A lysine on one of the target's strands was the landmark of this site, placing a positive charge among hydrophobic side chains, with an acidic loop elsewhere on the same face. The target was a Band 7 domain-containing protein from Dinophyceae, and the binder was a nanobody. All structures and outcomes here were computed rather than measured, so they are plausible but untested predictions.

Target sequence: MASRYQRIVAWLQVTNNQKNLARFGGGMSFCVLTMMSMKRVTPGHVGLIEDWQGTLRPYIYDDSQLVLAIPFWHRLINMRLIPVKKRYIKEFKTKDGRDVEVRLVCRLQPKVHWIPEIYYKFGKDYGRGFLEKEASVDISEVVKTRTFAELISGTEDDVDAIAEEINQRIADACQFHKIKIAKDETSIVFLDPDDDDE

Starting nanobody: EVQLVESGGGLVQAGGSLRLSCAASGFTISGRLLYWYRQAPGKEREWVAAITSEGLILYADSVKGRFTISRDNSKNTVYLQMNSLKPEDTAVYYCNVDDDNSDYVGSGYWGQGTQVTVSS

Predicted complex (target, then binder):
């Protein structure tokens, strides 16, 4: 029969193991919750914290910081600060009712102090949002005043003048929405949608 | 009158370090966005690091943890500390000072560049 001392020691060891298991389990749960809340801003982006009501915090985060964003209560929004190249391809109706494919390539950058407003207007992919909502209207307004032949079979000088009119309208829309554009890098090309080459 | 001058480039062994400087004259860097770019032969110019007027710091994935951008407004100078250099870091490094109030991308000032060569 084990001595009273040996039974007491065994009981103390079991109790201590249960306390250590509870400490380990509590420590693991805290580490998991902390890891789930820790976020990093995407390289080349700045971070905004949006709460569950859709309100942005007054702070802008960079990629040198760990950001605590509690799941379901906070969301980290990554807004690209570094210039982004965007392609936009869509068919538009000409004056004579024919479809022309317009291929737009541009480089965009948000004005830093206007990033929250740009996010509210166009979302986190602000370049796509802007091009779909604003640039498409500017392209349509110009293309609908021109015939298919003017765009596809026109002289290089005449086509370039039409493209520059679109470029200027897009640049003005960028200025209004506090988005920078690479003025000399904007490319606009008109293609026959039934011609699947070049 | 207005000038950006990069310095501190050179030849270094892989695993080594360099500190690039970009001194501005004719204008103040205070209140402006500061960038480092690099261009390897036969490749397009790529962004490396940025520091905003409010002290936000951004790095490209390829250099994060190895490079450190900083600014000293009193010396009108921006720095790039490059550690753990690799042969793929070989390029001409450019500084760029941009104005957030401009409506155009790349509207600010560019330096002429400094060569960094990392030998294996």
């Amino acid at each position: 029969m084990a001595s009273r001392y040996q039974r007491i020691v065994a009981w103390l060891q079991v109790t201590n193991n249960q306390k250590n298991l509870a400490r380990f389990g509590g420590g693991m749960s805290f580490c998991v919750l902390t890891m789930m809340s820790m976020k990093r801003v995407t390289p080349g982006h700045v971070g905004l914290i949006e709460d569950w009501q859709g309100t942005l915090r007054p702070y802008i985060y960079d990629d040198s910081q760990l950001v605590l964003a509690i799941p379901f209560w906070h969301r980290l929004i990554n807004m690209r600060l570094i210039p982004v190249k965007k392609r936009y391809i869509k068919e538009f109706k000409t004056k004579d009712g024919r479809d022309v494919e317009v291929r737009l390539v541009c480089r965009l950058q948000p004005k830093v102090h206007w990033i929250p407003e740009i996010y509210y207007k166009f979302g986190k992919d602000y370049g796509r949002g802007f091009l779909e909502k604003e640039a498409s209207v500017d392209i349509s307004e110009v293309v609908k005043t021109r015939t298919f032949a003017e765009l596809i079979s026109g002289t290089e000088d005449d086509v370039d003048a039409i493209a520059e009119e679109i470029n200027q309208r897009i640049a003005d829309a960028c200025q209004f929405h506090k988005i920078k554009i690479a003025k000399d890098e904007t490319s606009i090309v008109f293609l026959d949608p039934d011609d699947d080459d070049e | 009158e207005v000038q950006l001058v990069e310095s501190g480039g050179g030849l270094v062994q892989a695993g080594g370090s360099l500190r690039l400087s970009c001194a501005a004259s004719g204008f103040t860097i205070s209140g402006r966005l500061l960038y480092w770019y690099r261009q390897a032969p036969g490749k397009e110019r790529e962004w490396v690091a940025a520091i905003t007027s409010e002290g936000l710091i951004l790095y490209a994935d390829s250099v994060k943890g190895r490079f450190t951008i900083s600014r000293d407004n009193s010396k009108n100078t921006v720095y790039l500390q490059m550690n753990s250099l690799k042969p793929e870091d070989t390029a001409v490094y450019y500084c760029n000072v941009d104005d957030d109030n401009s409506d155009y991308v790349g509207s600010g000032y560019w330096g002429q560049g400094t060569q960094v060569t990392v030998s294996s």

Numbering runs sequentially along each chain and follows no antibody scheme. The lysine, target K180, began in a salt bridge with binder D98 in CDR3, while CDR2 lay along the target loop carrying D62 and D63.

## Round 1

Y35Q+T52N+D100S+S102G was predicted to be severely damaging. Binder Y35 had rested against target I82 and hydrogen-bonded to Q109, and binder D100 had bonded to the backbone of target V112. The mutant could not be placed reliably on the target. Losing the aromatic ring may have mattered, but the mutations could not be judged separately.

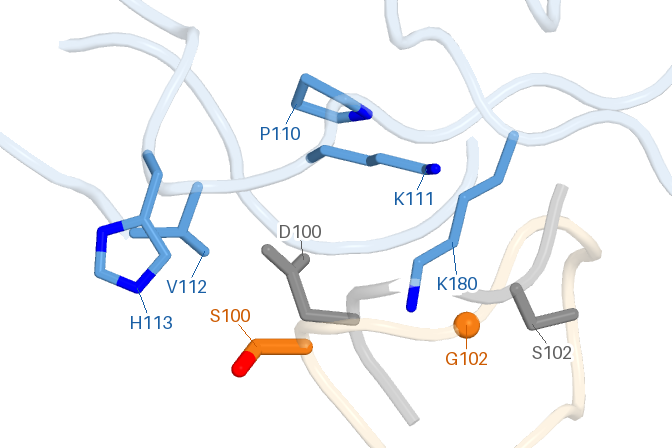
D100S and S102G near target K111, V112 and K180, with old side chains gray, new ones orange and target residues blue. These views use one predicted model apiece and draw its polar contacts as dashes; a bond that most other predictions lack is treated as absent in the text.

## Round 2

The calculation strongly disfavored L58F+Y104K. Binder L58 had nestled against target G44, H45 and L81, and binder Y104 against target I181 and K183. No dependable complex emerged. Phenylalanine may have been too bulky for the leucine's niche, or the new lysine may have been repelled by K183.

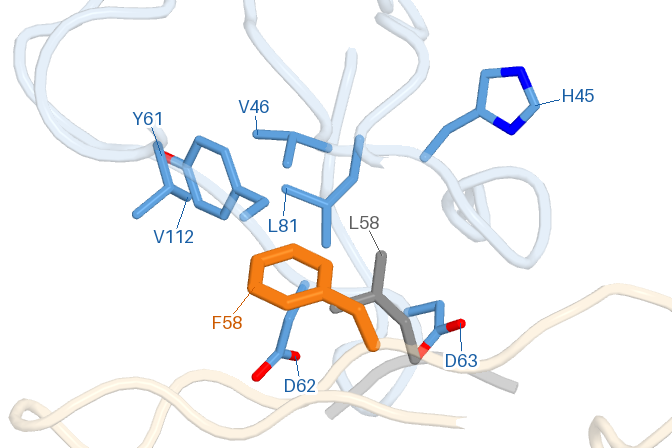
L58F beside target H45, V46 and L81.

## Round 3

E54R+D98L+Y104L+V105I was expected to give a much weaker binder, and its docking was uncertain. Leucine could not replace the salt bridge from binder D98 to target K180. The mutations also altered binder E54, hydrogen-bonded to target H113, and binder V105, fitted among target P83, K180, I181 and A182, leaving several possible causes.

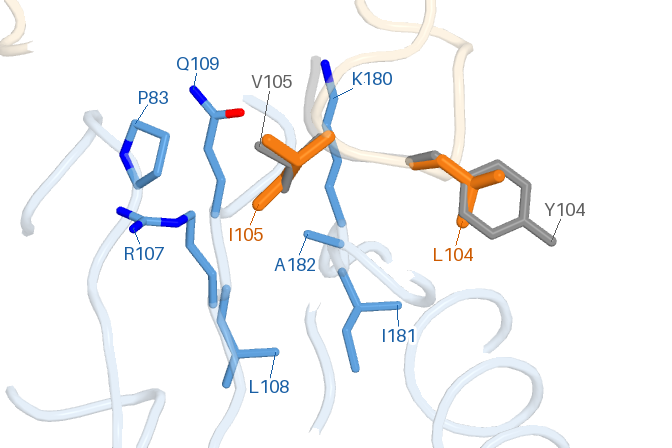
V105I and Y104L near target P83, K180, I181 and A182.

## Round 4

E54D+Y59K+N101D was predicted to be tolerated, with little net change. The shorter D54 lost the hydrogen bond to target H113, and D101 lost the backbone bond to target K111. Binder K59 kept its backbone bond to target D63 without forming a salt bridge. Binder I57 gained a backbone bond to D63 as binder K64 lost its bond there. The starting nanobody remained the best design so far.

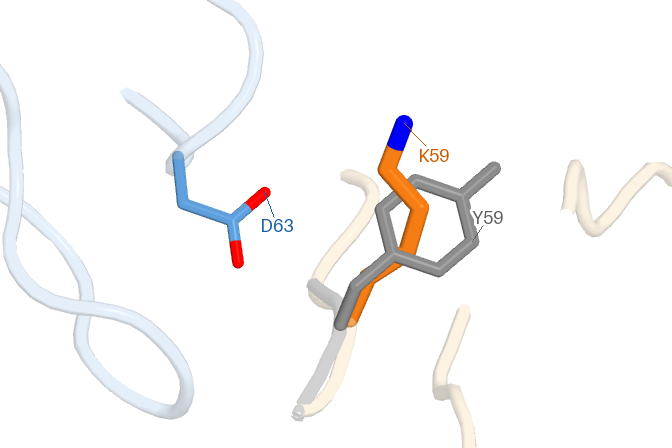
Y59K next to target D63.

## Round 5

I57H+Y59K+D100E was favored by the calculation and became the best design so far. Binder H57 kept the backbone bond to target D62 and added hydrogen bonds to D62 and the D63 backbone. This time binder K59 formed a salt bridge with D63. E100 gave up the aspartate's hold on target K111 and V112, and binder K64 again let go of D63. A better polar match to the acidic loop probably outweighed those losses.

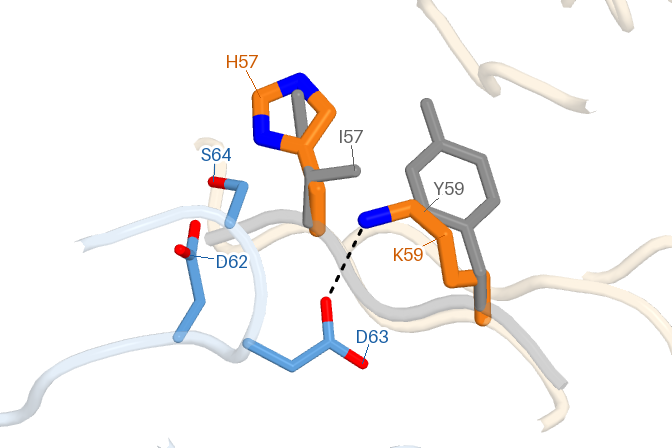
Y59K and I57H facing target D62, D63 and S64.

## Round 6

R32K+E54D+D103N+S107F was expected to make a stronger binder, and all of it was carried forward. Binder N103 exchanged the salt bridge with target K111 for a hydrogen bond. It still lay against target Q175, though no longer bonded to it, and retained its backbone pairing with I181. Binder D54 hydrogen-bonded to target H113, while binder positions 32 and 107 stayed clear of the target. The contacts did not explain the gain.

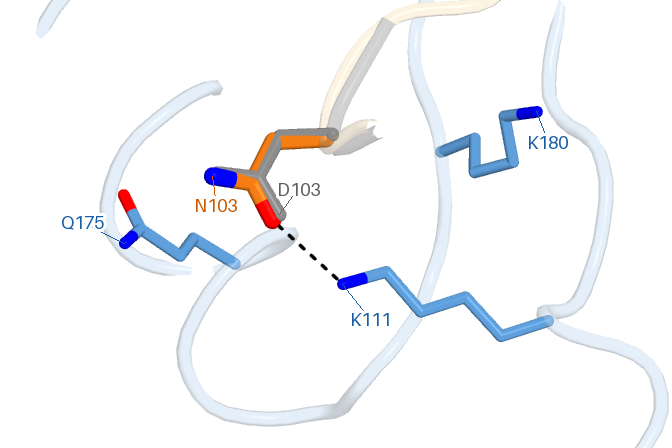
D103N among target K111, Q175 and K180.

## Round 7

L56N+F107K was predicted to be highly damaging. Binder L56 had lain against target I60 and D62, but asparagine reached only D62. Binder K107 merely brushed target D184. The lost hydrophobic contact with I60 was the more obvious explanation, although the lysine could also have contributed.

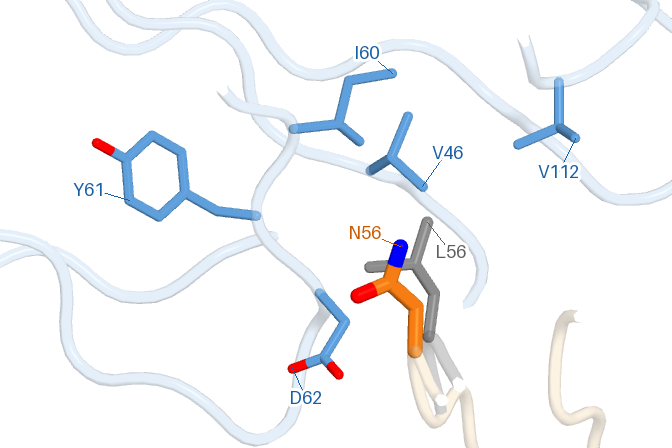
L56N near target I60 and D62.

## Round 8

With L33N+D98P+D99E, the nanobody was expected to be a far weaker binder, and no trustworthy binding mode was found. Binder L33 had only grazed target Q109, whereas binder D98 and D99 had held target K180 by a salt bridge and a backbone bond. Proline removed the charge and may also have distorted CDR3.

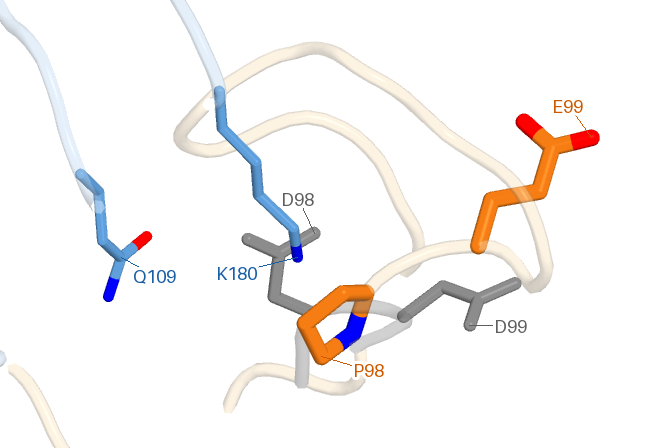
D98P and D99E near target Q109 and K180.

## Round 9

The calculation neither favored nor disfavored N101D+Y104D, and the pair was not kept. Binder D101 preserved the backbone bond to target K111, which needs no particular side chain. D104 gave up the tyrosine's close fit against target I181 and K183, while binder E100 gained a hydrogen bond to target H113. The ring seemed dispensable here, perhaps because an acid suited the nearby lysines.

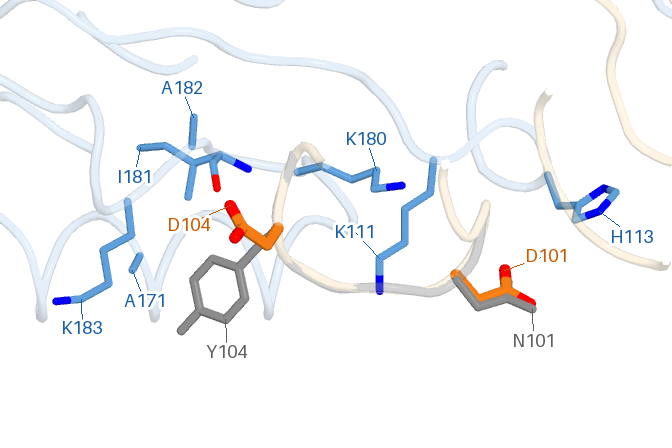
Y104D and N101D near target K111, I181 and K183.

## Round 10

G55D+L58F+D98W+Y104L was heavily disfavored by the calculation, which produced no convincing complex. The mutations put an acid beside target D62, enlarged the side chain against target G44, H45 and L81, and removed the charged partner of target K180. Both L58F and the loss of binder D98 had appeared in earlier setbacks, but neither had been tested alone.

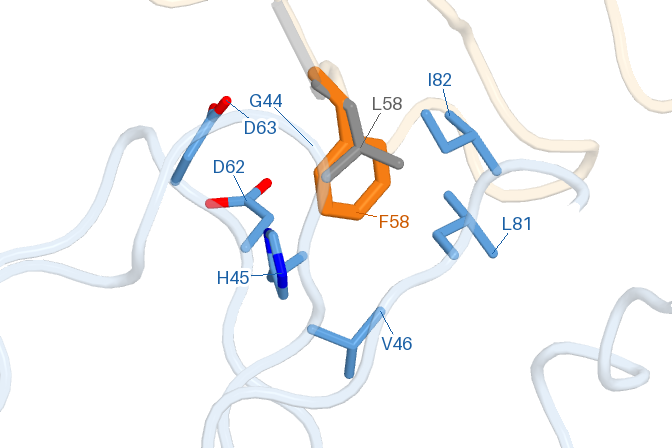
L58F against target G44, H45 and L81.

## Round 11

N101D+Y104D+G106N was predicted to be tolerated but brought no clear benefit, so the round 6 design stayed in place. Binder D101 and D104 behaved as in round 9. The only addition, binder N106, made glancing contact with target R107 where glycine had made none, suggesting room for a small polar side chain.

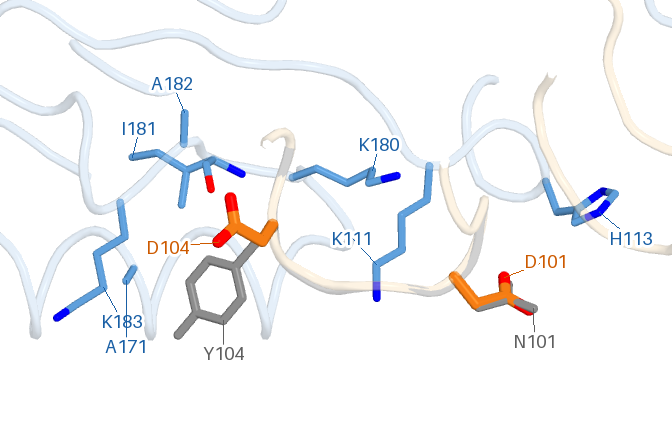
Y104D and N101D beside target K111, K180 and K183.

## Round 12

L33N+G55R+Y104F was expected to yield a weaker binder. Binder F104 sat against target I181 and K183 as tyrosine had, N33 drifted from target Q109, and R55 only skimmed target D62. Binder Y35 and E100 gained contacts, but binder K59 lost its salt bridge to target D63. That loss may have been the cost, possibly because the arginine unsettled CDR2.

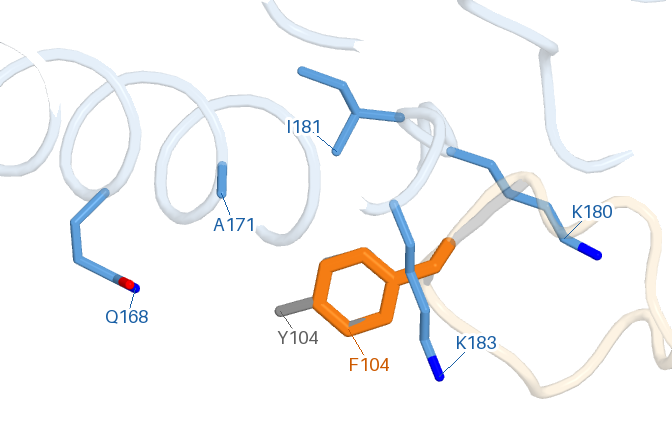
Y104F alongside target I181 and K183.

## Round 13

The calculation came down hard against Y35W+T52A+D98Y, leaving the binder's position unresolved. Binder Y35 had hydrogen-bonded to target Q109, T52 had leaned on target V112, and D98 had paired with target K180. Larger aromatics could have crowded this region while removing its polar links.

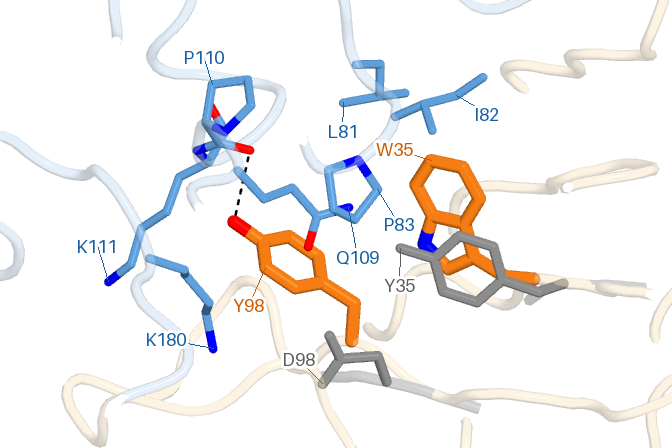
D98Y and Y35W near target I82, Q109 and K180.

## Round 14

G55P+F107L was predicted to be advantageous, and it became the best design so far. Like the glycine before it, binder P55 hardly reached target D62, and binder position 107 still made no lasting contact. The contacts offered no explanation. Proline restricts backbone motion and may have steadied the CDR2 turn, but its effect was not separated from that of the leucine.

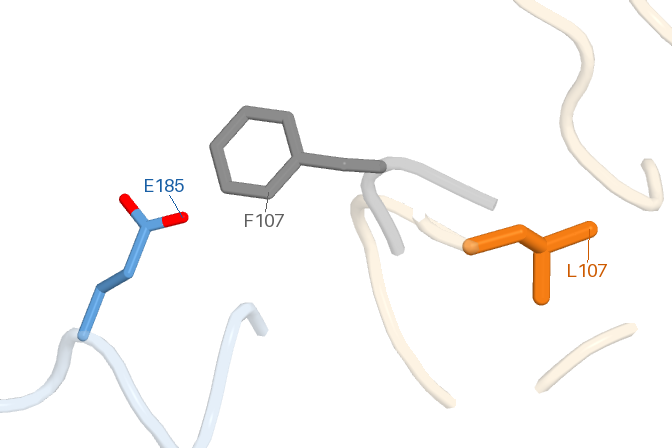
F107L with target E185.

## Round 15

A much weaker binder was expected from Y35R+T52I, for which no credible pose was obtained. Arginine replaced the tyrosine bonded to target Q109, bringing positive charge toward an already basic region. Isoleucine added bulk where binder T52 had lightly met target L81 and V112. As in rounds 1 and 13, both positions changed together, so either could have been responsible.

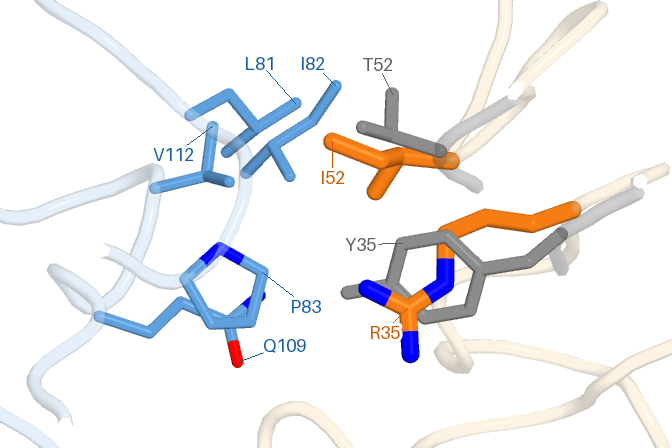
Y35R and T52I near target L81, Q109 and V112.

## Round 16

D54E+P55G+K59Y, a return to the starting residues at these positions, was disfavored by the calculation. Binder E54 engaged target H113 just as aspartate had, and G55 remained marginal. Binder Y59 kept the backbone bond to target D63 but lost the salt bridge and a backbone bond to target G44. Binder K64 took over the salt bridge, though close to the like charge of target R40. The result was consistent with a benefit from K59, P55 or both.

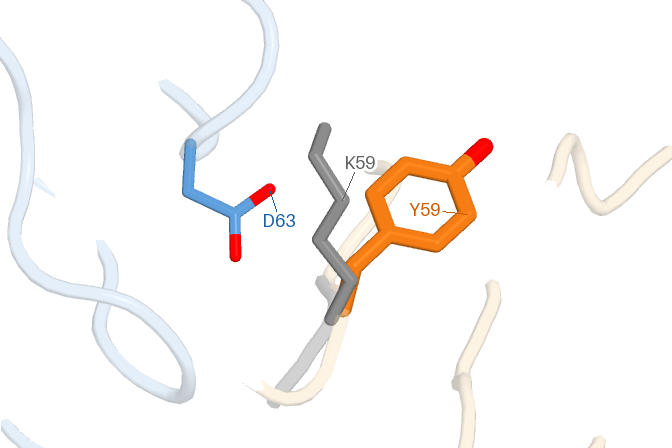
K59Y beside target D63.

## The final design

The round 14 design was the best overall. It carried R32K+E54D+G55P+I57H+Y59K+D100E+D103N+S107L and was expected to be a much stronger binder than the starting nanobody, with a confidently modelled interface.

Final sequence: EVQLVESGGGLVQAGGSLRLSCAASGFTISGKLLYWYRQAPGKEREWVAAITSDPLHLKADSVKGRFTISRDNSKNTVYLQMNSLKPEDTAVYYCNVDDENSNYVGLGYWGQGTQVTVSS

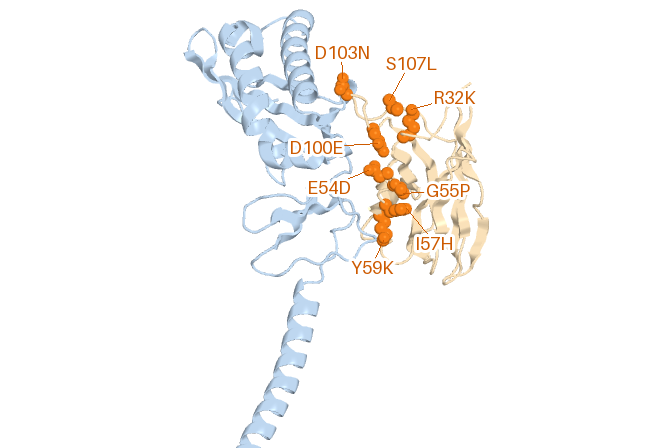
The whole final complex, with the target pale blue, the binder pale orange and side chains that differ from the start as orange spheres.

## What this target wanted

The predictions favored polar and positive partners for the target's D62 and D63 loop, supplied by binder H57 and K59. Beside them, they favored leucine at binder 56 against target I60 and at binder 58 against target G44, H45 and L81. Binder W47 covered target G44 and I82 throughout the kept designs and was never varied.

On the basic side of the site, the favored designs kept an acid at binder 98 for target K180, tyrosine at 35 for target Q109, and a small threonine at 52. Binder N103 and V105 paired with the backbone of target I181, with the valine also supplying hydrophobic contact. Either acid at binder 54 could reach target H113, and aspartates at binder 101 and 104 were tolerated together.

The predictions argued against removing the charge at binder 98, replacing Y35 and T52, enlarging L58 or making L56 polar. Each warning came from combined mutations, so it applies more firmly to those combinations than to any single residue.